# Side-chain changes in a nanobody against a DUF211 protein

The target is a DUF211 domain-containing protein from Nitrososphaerota.

Target sequence: MSEDPSSLSRVVLDILKPHIPSLVEFCREISKVKGVKKVNGIVVEVDAETDSIKLTVEGRNIDFDELQSVVKRLGAAIHSVDEVLVEG

Starting nanobody sequence, numbered sequentially along the chain: QVQLQESGGGLVQAGGSLRLSCAASGTLDSIGGAGWYRQAPGKEREFVATITEGGGTNYADSVKGRFTISRDNAKNTVYLQMNSLKPEDTAVYYCAVQDKYYPNTTYWGQGTQVTVSS

This is the structural model for those sequences.
Amino acid sequence: MSEDPSSLSRVVLDILKPHIPSLVEFCREISKVKGVKKVNGIVVEVDAETDSIKLTVEGRNIDFDELQSVVKRLGAAIHSVDEVLVEG
Amino acid sequence: QVQLQESGGGLVQAGGSLRLSCAASGTLDSIGGAGWYRQAPGKEREFVATITEGGGTNYADSVKGRFTISRDNAKNTVYLQMNSLKPEDTAVYYCAVQDKYYPNTTYWGQGTQVTVSS
């Protein structure tokens, strides 16, 4: 029997987010992305213009393209992809 | 109890202009961060513009150069000047604000319809 293909199961993003929406609302929207089961957002730095967020997204077969689109739609930017976990 | 009242929406021809206002009232002491979002039928709500307490602004790529967000702190009011409107700008526009000192909650308005005819 073939096994399931490899799965994007965790990604950690360095996010530059405007102060709105709130971190809670931002993370709730991220949780709606296909394949996402958990979202953890940590404010790393707050400055006058943006919040720097360490965003950990976990799940099964996470749709990374949709994740990027949602981040952009909420007014935020992905500064870097800091961790990727793929499981086979 | 915080109430947000958006106004200034309506029907306009492509190339036209509208100015949206969002007045905050109730128990909100003063506006911290504020912004405008929009939602077209069948689509998710999307970022349009934000303004910080100190006046720094950020815009979606699709509206840069056409829209201007501003604020009047004495009136607890946020504005969106929309110029060179396109049919693609048709949506319900929502004001969002945070209390300056208690930013854990974003308050949202009920929305104002903007319709741009070709």

All structures and binding outcomes described here come from computation, and none is an experimental measurement.

## Q98R

The first candidate replaces the binder's Q98, in CDR3, with a longer, positively charged arginine. The starting design has no reliable placement on the target, so the glutamine has no known partner.

The binder with Q98R is predicted to roughly match the starting design. Its placement is just as uncertain, and the change is set aside.

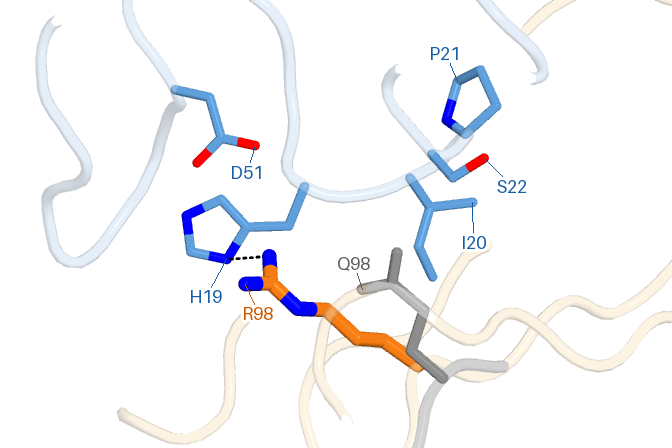
Q98R is shown near target H19, I20, P21, S22 and D51, with the old side chain gray, the new one orange and target residues blue. Here and below, any dashes link polar atoms that lie close in one sampled model; the text goes by what most predictions agree on, which may be fewer bonds.

## T106L

Also in CDR3, the binder's T106 becomes leucine, trading a hydroxyl for more hydrocarbon. The threonine likewise has no assignable contacts.

The call for T106L is that predicted binding goes down. Neither version docks convincingly, so contacts cannot explain the loss. The starting design stays in place.

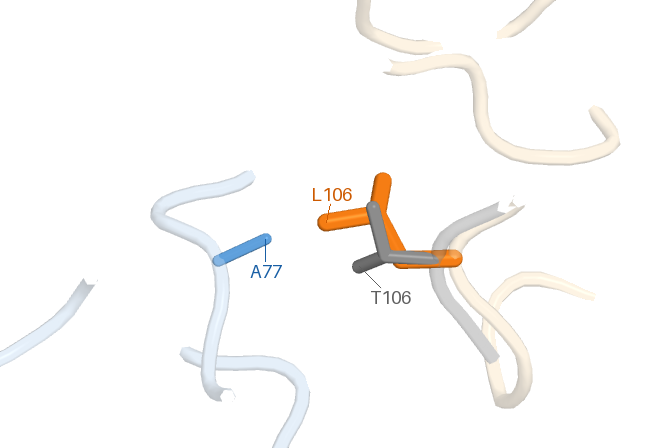
T106L is shown near target A77, with the old binder laid onto the new pose.

## G35A

This change adds a methyl group at the binder's position 35, in CDR1, where the glycine has no established target contact.

G35A appears beneficial to predicted binding. The complex now adopts a credible pose, with A35 resting against I20 in a target loop. The methyl probably gives the isoleucine a small nonpolar surface to settle on, and it may also stiffen the binder's backbone. This candidate becomes the best design so far.

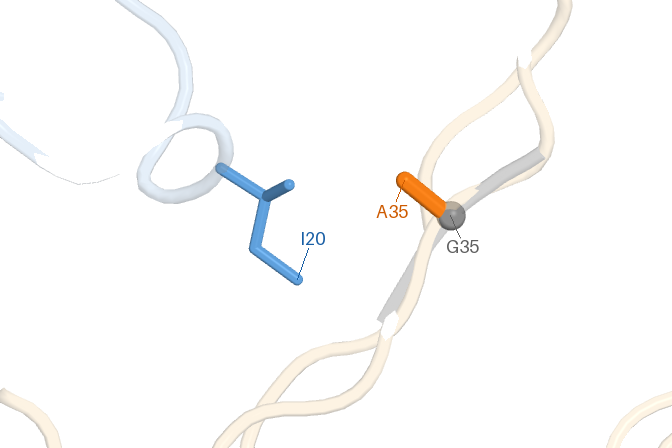
G35A is shown with target I20.

## T52I

In CDR2, the binder's T52 lies against E49 in another target loop. Isoleucine keeps threonine's branched shape but is larger and entirely nonpolar.

Modelled binding to the target under T52I is impaired, and the pose becomes unreliable. A plausible reading is that the space beside the glutamate suits a compact polar side chain. T52 is kept.

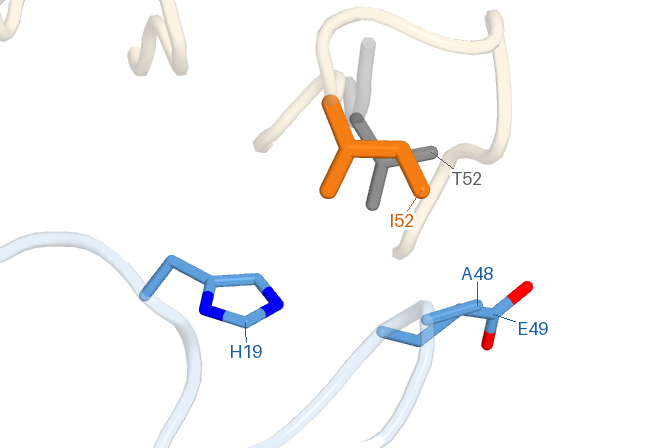
T52I is shown with target H19, A48 and E49.

## V97L

The binder's V97, in CDR3, only grazes target I20. Leucine extends the side chain by one carbon.

Relative to the best design so far, V97L is expected to bind about the same. L97 still only brushes I20, so the extra carbon seems to find little to do. The binder's W108 gains a contact with target E25, without an evident net benefit. V97 stays.

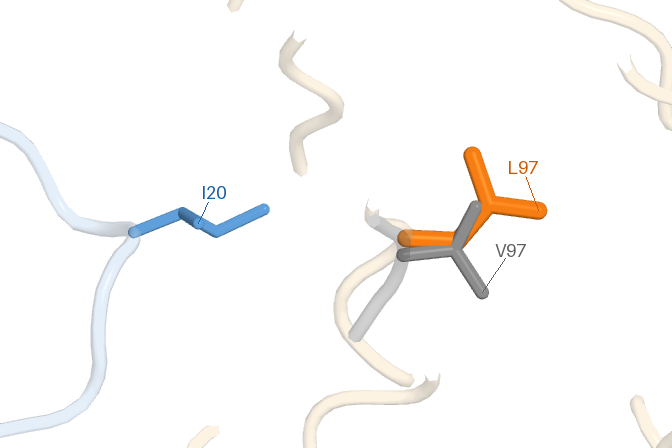
V97L is shown with target I20.

## A35L

The binder's A35 rests on target I20. Leucine offers that residue a much larger hydrophobic partner.

The binder with A35L is predicted to fall far short of the best design so far, and it no longer has a dependable pose. The likely cause is crowding: a gap that accepts a methyl may be too shallow for leucine. A35 is retained.

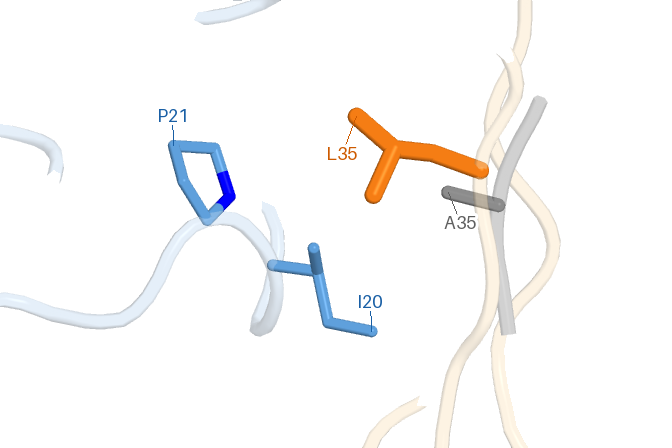
A35L is shown with target I20 and P21.

## T106N

With A35 present, the binder's T106 lies against target I20. Asparagine replaces its branched side chain with one ending in a polar amide.

For T106N, the computed call is that binding goes up. N106 gives up the packing on I20 and forms a hydrogen bond to E25, on a target helix. An amide suits a neighboring carboxylate, but the gain could equally come from removing an awkwardly fitting threonine. The best design so far now carries A35 and N106.

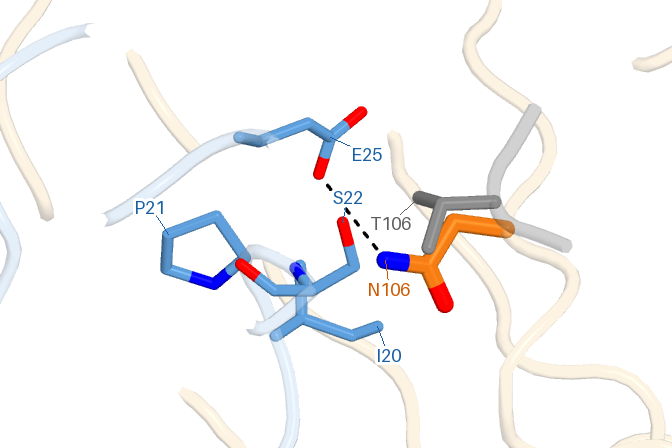
T106N is shown with target I20, P21, S22 and E25.

## A35L with N106 present

Leucine is tried at the binder's position 35 in this new background, where the alanine still sits against target I20.

A35L appears severely detrimental to predicted binding, and again no trustworthy pose emerges. The same result in both backgrounds suggests a local size limit that N106 does not relieve. The alanine stays.

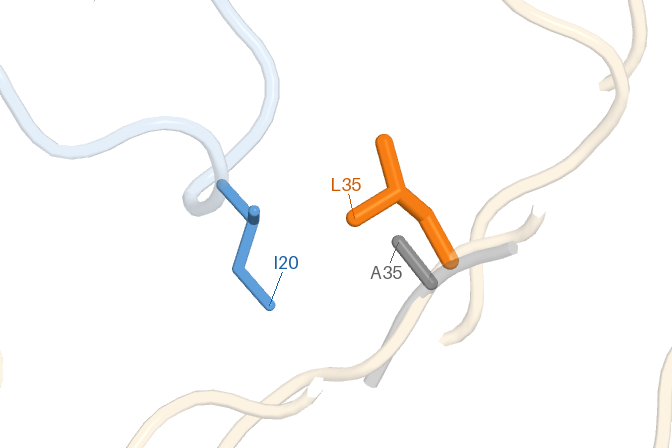
A35L is shown with target I20.

## G56I

The binder's G56, in CDR2, makes only marginal contact with target E49. Isoleucine puts a bulky nonpolar group there.

Predicted binding under G56I is weakened. I56 does pack against E49, but the binder's T52 loses its own contact with that residue. The isoleucine may displace a better partner while bringing hydrocarbon up to a charged group. The change is dropped.

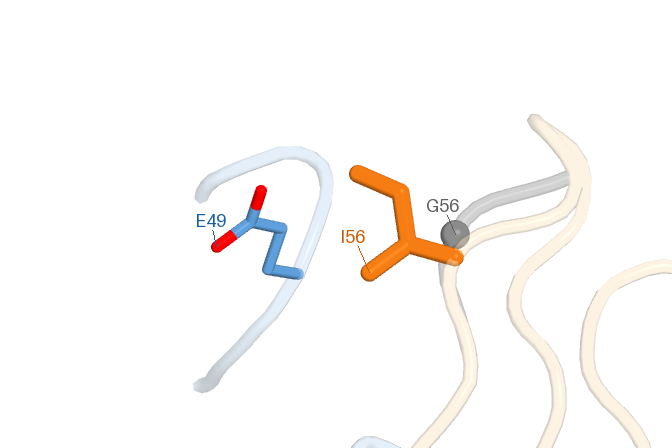
G56I is shown with target E49.

## G33Y

In CDR1, the binder's G33 sits at the edge of contact with target I20. Tyrosine introduces a large aromatic ring tipped with a hydroxyl.

Compared with the best design so far, G33Y is expected to bind worse. Yet Y33 packs against target P18, H19 and I20 and hydrogen-bonds to the backbone of E49, while the binder's Q98 gains a hydrogen bond to the backbone of target H19. These contacts do not explain the decline, though fitting the ring may strain the surrounding interface. The tyrosine is not adopted.

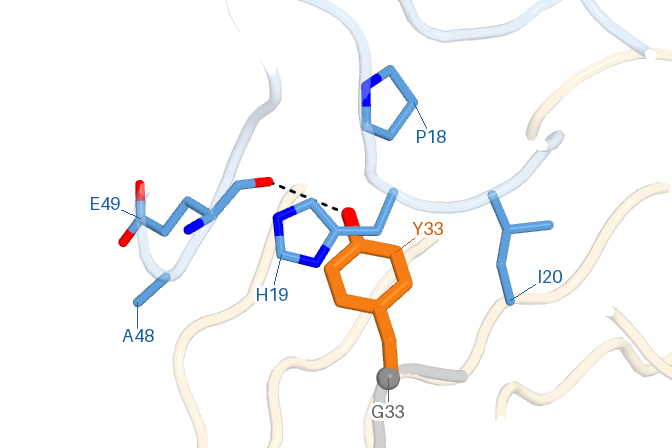
G33Y is shown with target P18, H19, I20, A48 and E49.

## T52R

Here the binder's T52, which touches the negatively charged target E49, becomes a positively charged arginine.

The binder with T52R is predicted to underperform the best design so far by a wide margin. R52 lies against target A48 and E49, but no salt bridge appears. Arginine is probably too long to pair its charge with E49 from this position, leaving bulk without the electrostatic reward. T52 remains.

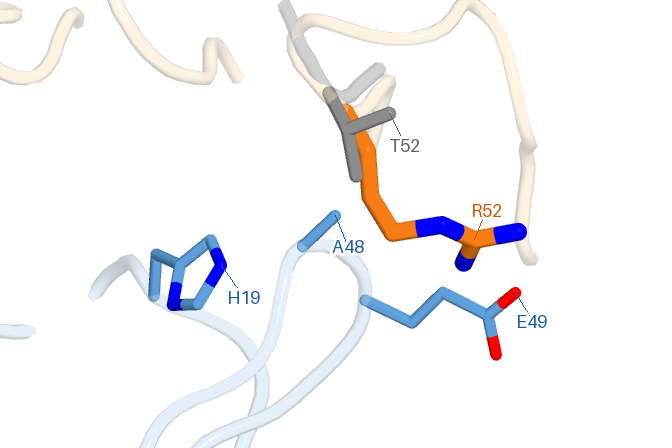
T52R is shown with target H19, A48 and E49.

## N106L

The binder's N106 donates a hydrogen bond to target E25. Leucine has a similar outline but no polar atoms in its side chain.

The prediction for N106L is that binding drops sharply, and the pose is no longer secure. Together with T106L, this suggests that a bulky hydrophobic group is poorly tolerated beside the charged E25. N106 is kept.

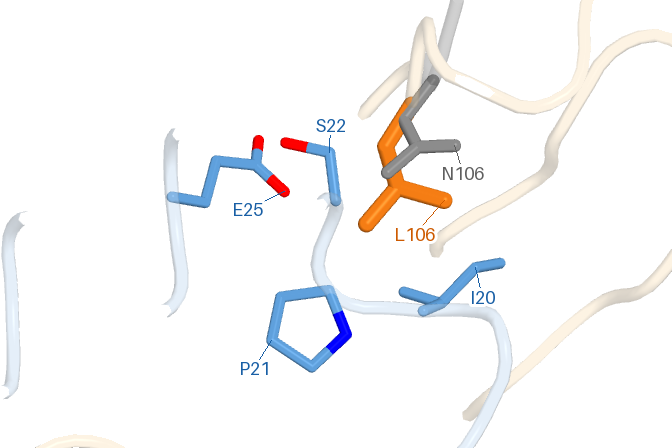
N106L is shown with target I20, P21, S22 and E25, with the variant laid onto the earlier design's pose.

## G33S

The binder's G33, still just skimming target I20, now becomes serine, which adds a short side chain with a hydroxyl.

G33S appears highly beneficial to predicted binding. S33 packs against target H19 and hydrogen-bonds to it. Set beside the tyrosine result, this suggests that a small polar group can reach the histidine without disturbing its surroundings. S33 joins A35 and N106 in the best design so far.

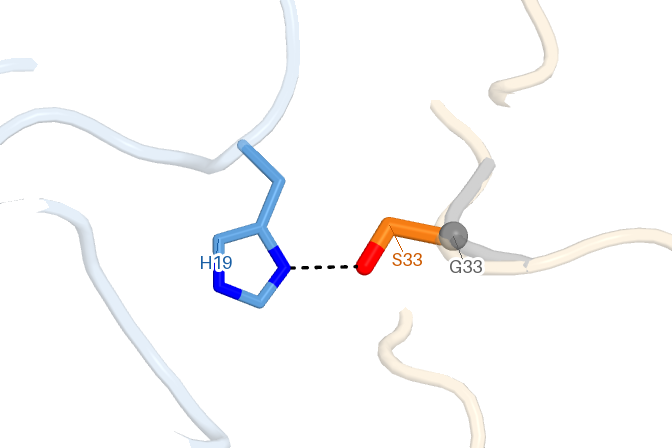
G33S is shown with target H19.

## T52E

The binder's T52 continues to rest on target E49. Glutamate makes this position longer and negatively charged.

Computed binding to the target under T52E is reduced. E52 still packs against E49, and bringing like charges together may be costly. However, nonpolar and positive replacements also lose ground, so the shared problem is plausibly size. The threonine is retained.

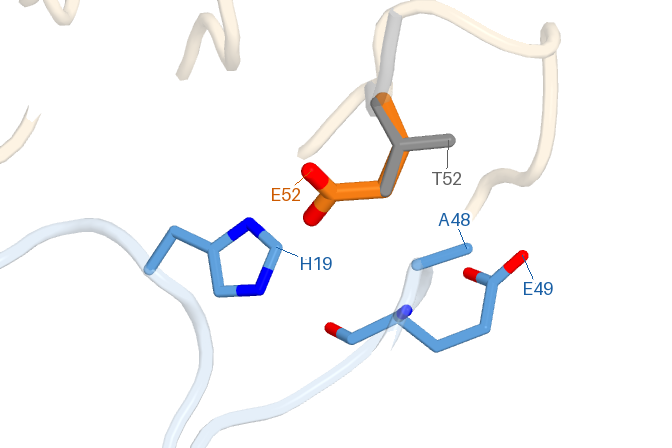
T52E is shown with target H19, A48 and E49.

## A35G

With S33 and N106 in place, this candidate removes the methyl by which the binder's A35 meets target I20.

Relative to the best design so far, A35G is expected to bind far worse. G35 hardly reaches I20, and the binder's framework residue Y37 loses its packing against target L74. The methyl therefore seems to help seat the neighboring surface as well. A35 stays.

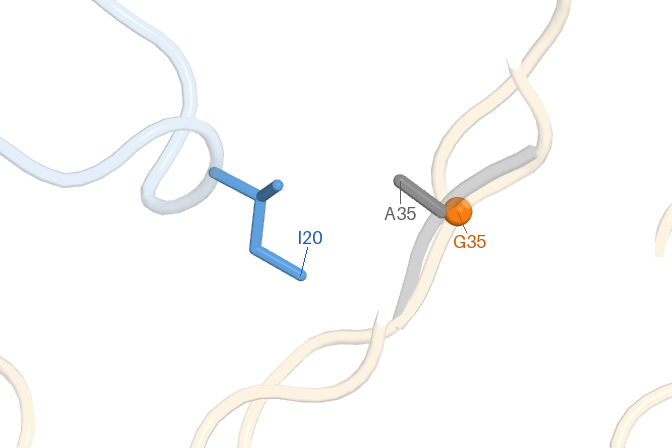
A35G is shown with target I20.

## S33T

The binder's S33 both packs against target H19 and hydrogen-bonds to it. Threonine keeps the hydroxyl and adds a methyl.

The binder with S33T is predicted to be about level with the best design so far. T33 packs against target H19 and I20, but the hydrogen bond is absent. Extra packing may offset that loss, or a snug, small side chain may matter more than the bond itself. S33 is kept.

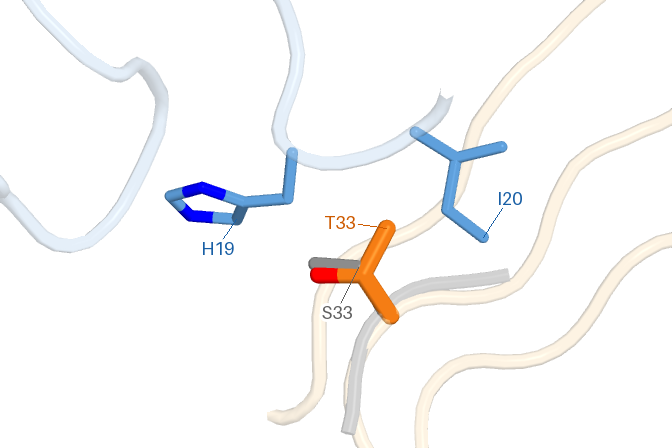
S33T is shown with target H19 and I20.

## G56N

The binder's G56, in slight contact with target E49, is changed to a polar asparagine.

For G56N, the call is that predicted binding stays essentially flat. N56 packs against E49 and forms a hydrogen bond with it, which may explain why it is better tolerated than isoleucine. The bond perhaps only repays the cost of displacing water from the polar groups. G56 remains.

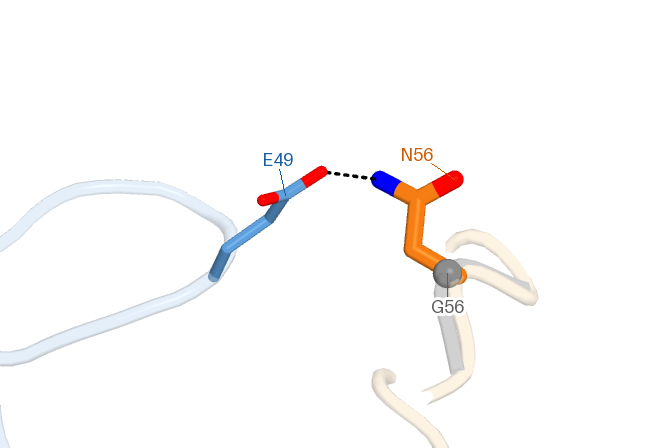
G56N is shown with target E49.

## N106G

Glycine removes the binder's N106 side chain, and with it the amide that bonds to target E25.

N106G appears largely inconsequential for predicted binding, although G106 makes no consistent target contact. The hydrogen bond is thus dispensable, at least with S33 present. Avoiding an ill-fitting side chain may be what matters most here. N106 is left in place.

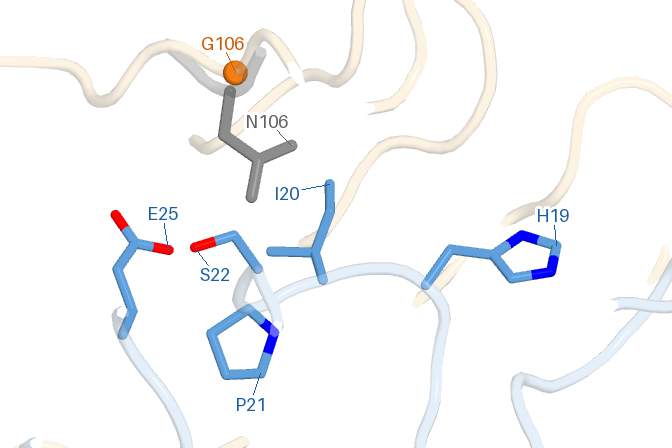
N106G is shown with target H19, I20, P21, S22 and E25.

## The resulting design

The best design overall carries G33S, G35A and T106N. It has a confidently modelled interface and is predicted to bind far better than the starting nanobody.

Final sequence: QVQLQESGGGLVQAGGSLRLSCAASGTLDSIGSAAWYRQAPGKEREFVATITEGGGTNYADSVKGRFTISRDNAKNTVYLQMNSLKPEDTAVYYCAVQDKYYPNTNYWGQGTQVTVSS

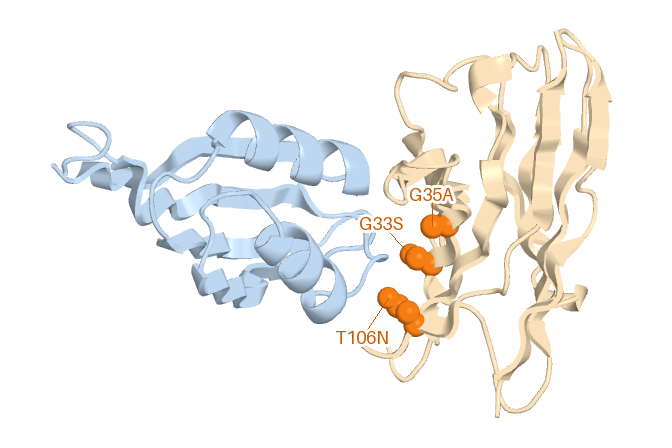
The whole final complex is shown with the target pale blue, the binder pale orange and the side chains that differ from the start as orange spheres.

## What this target wants from a binder

The predictions favor small, closely fitted side chains against the target loop containing H19 and I20. Binder position 35 does best with alanine on I20: glycine seems to leave a gap, and leucine to overfill it. Position 33 favors serine or threonine against H19. The binder's A96, Q98 and W108 complete the packing around I20, and W108 also packs against and hydrogen-bonds to target E25.

Beside the target's glutamates, the predictions favor compact polar residues or glycine. Threonine is the best option tried at binder position 52, next to E49. Asparagine and glycine serve about equally at position 56, near E49, and at position 106, near E25.

The binder's framework carries much of the remaining modelled interface, although its side chains were not varied. Y37 hydrogen-bonds to the backbone of target I20 and L74 and packs on L74. Binder residues 44 to 47 run along target R73, with R45 and F47 bonding to it through their backbones and F47 covering target L74 and G75. The binder's D61 forms a salt bridge with target K72, while its E44 sits near the like-charged target E29, a possible liability.

The predictions disfavor leucine at binder positions 35 and 106, tyrosine at 33, isoleucine at 56, and the larger residues tried at 52, whatever their charge. On this surface they favor side chains that fit the available space over those that simply add contacts.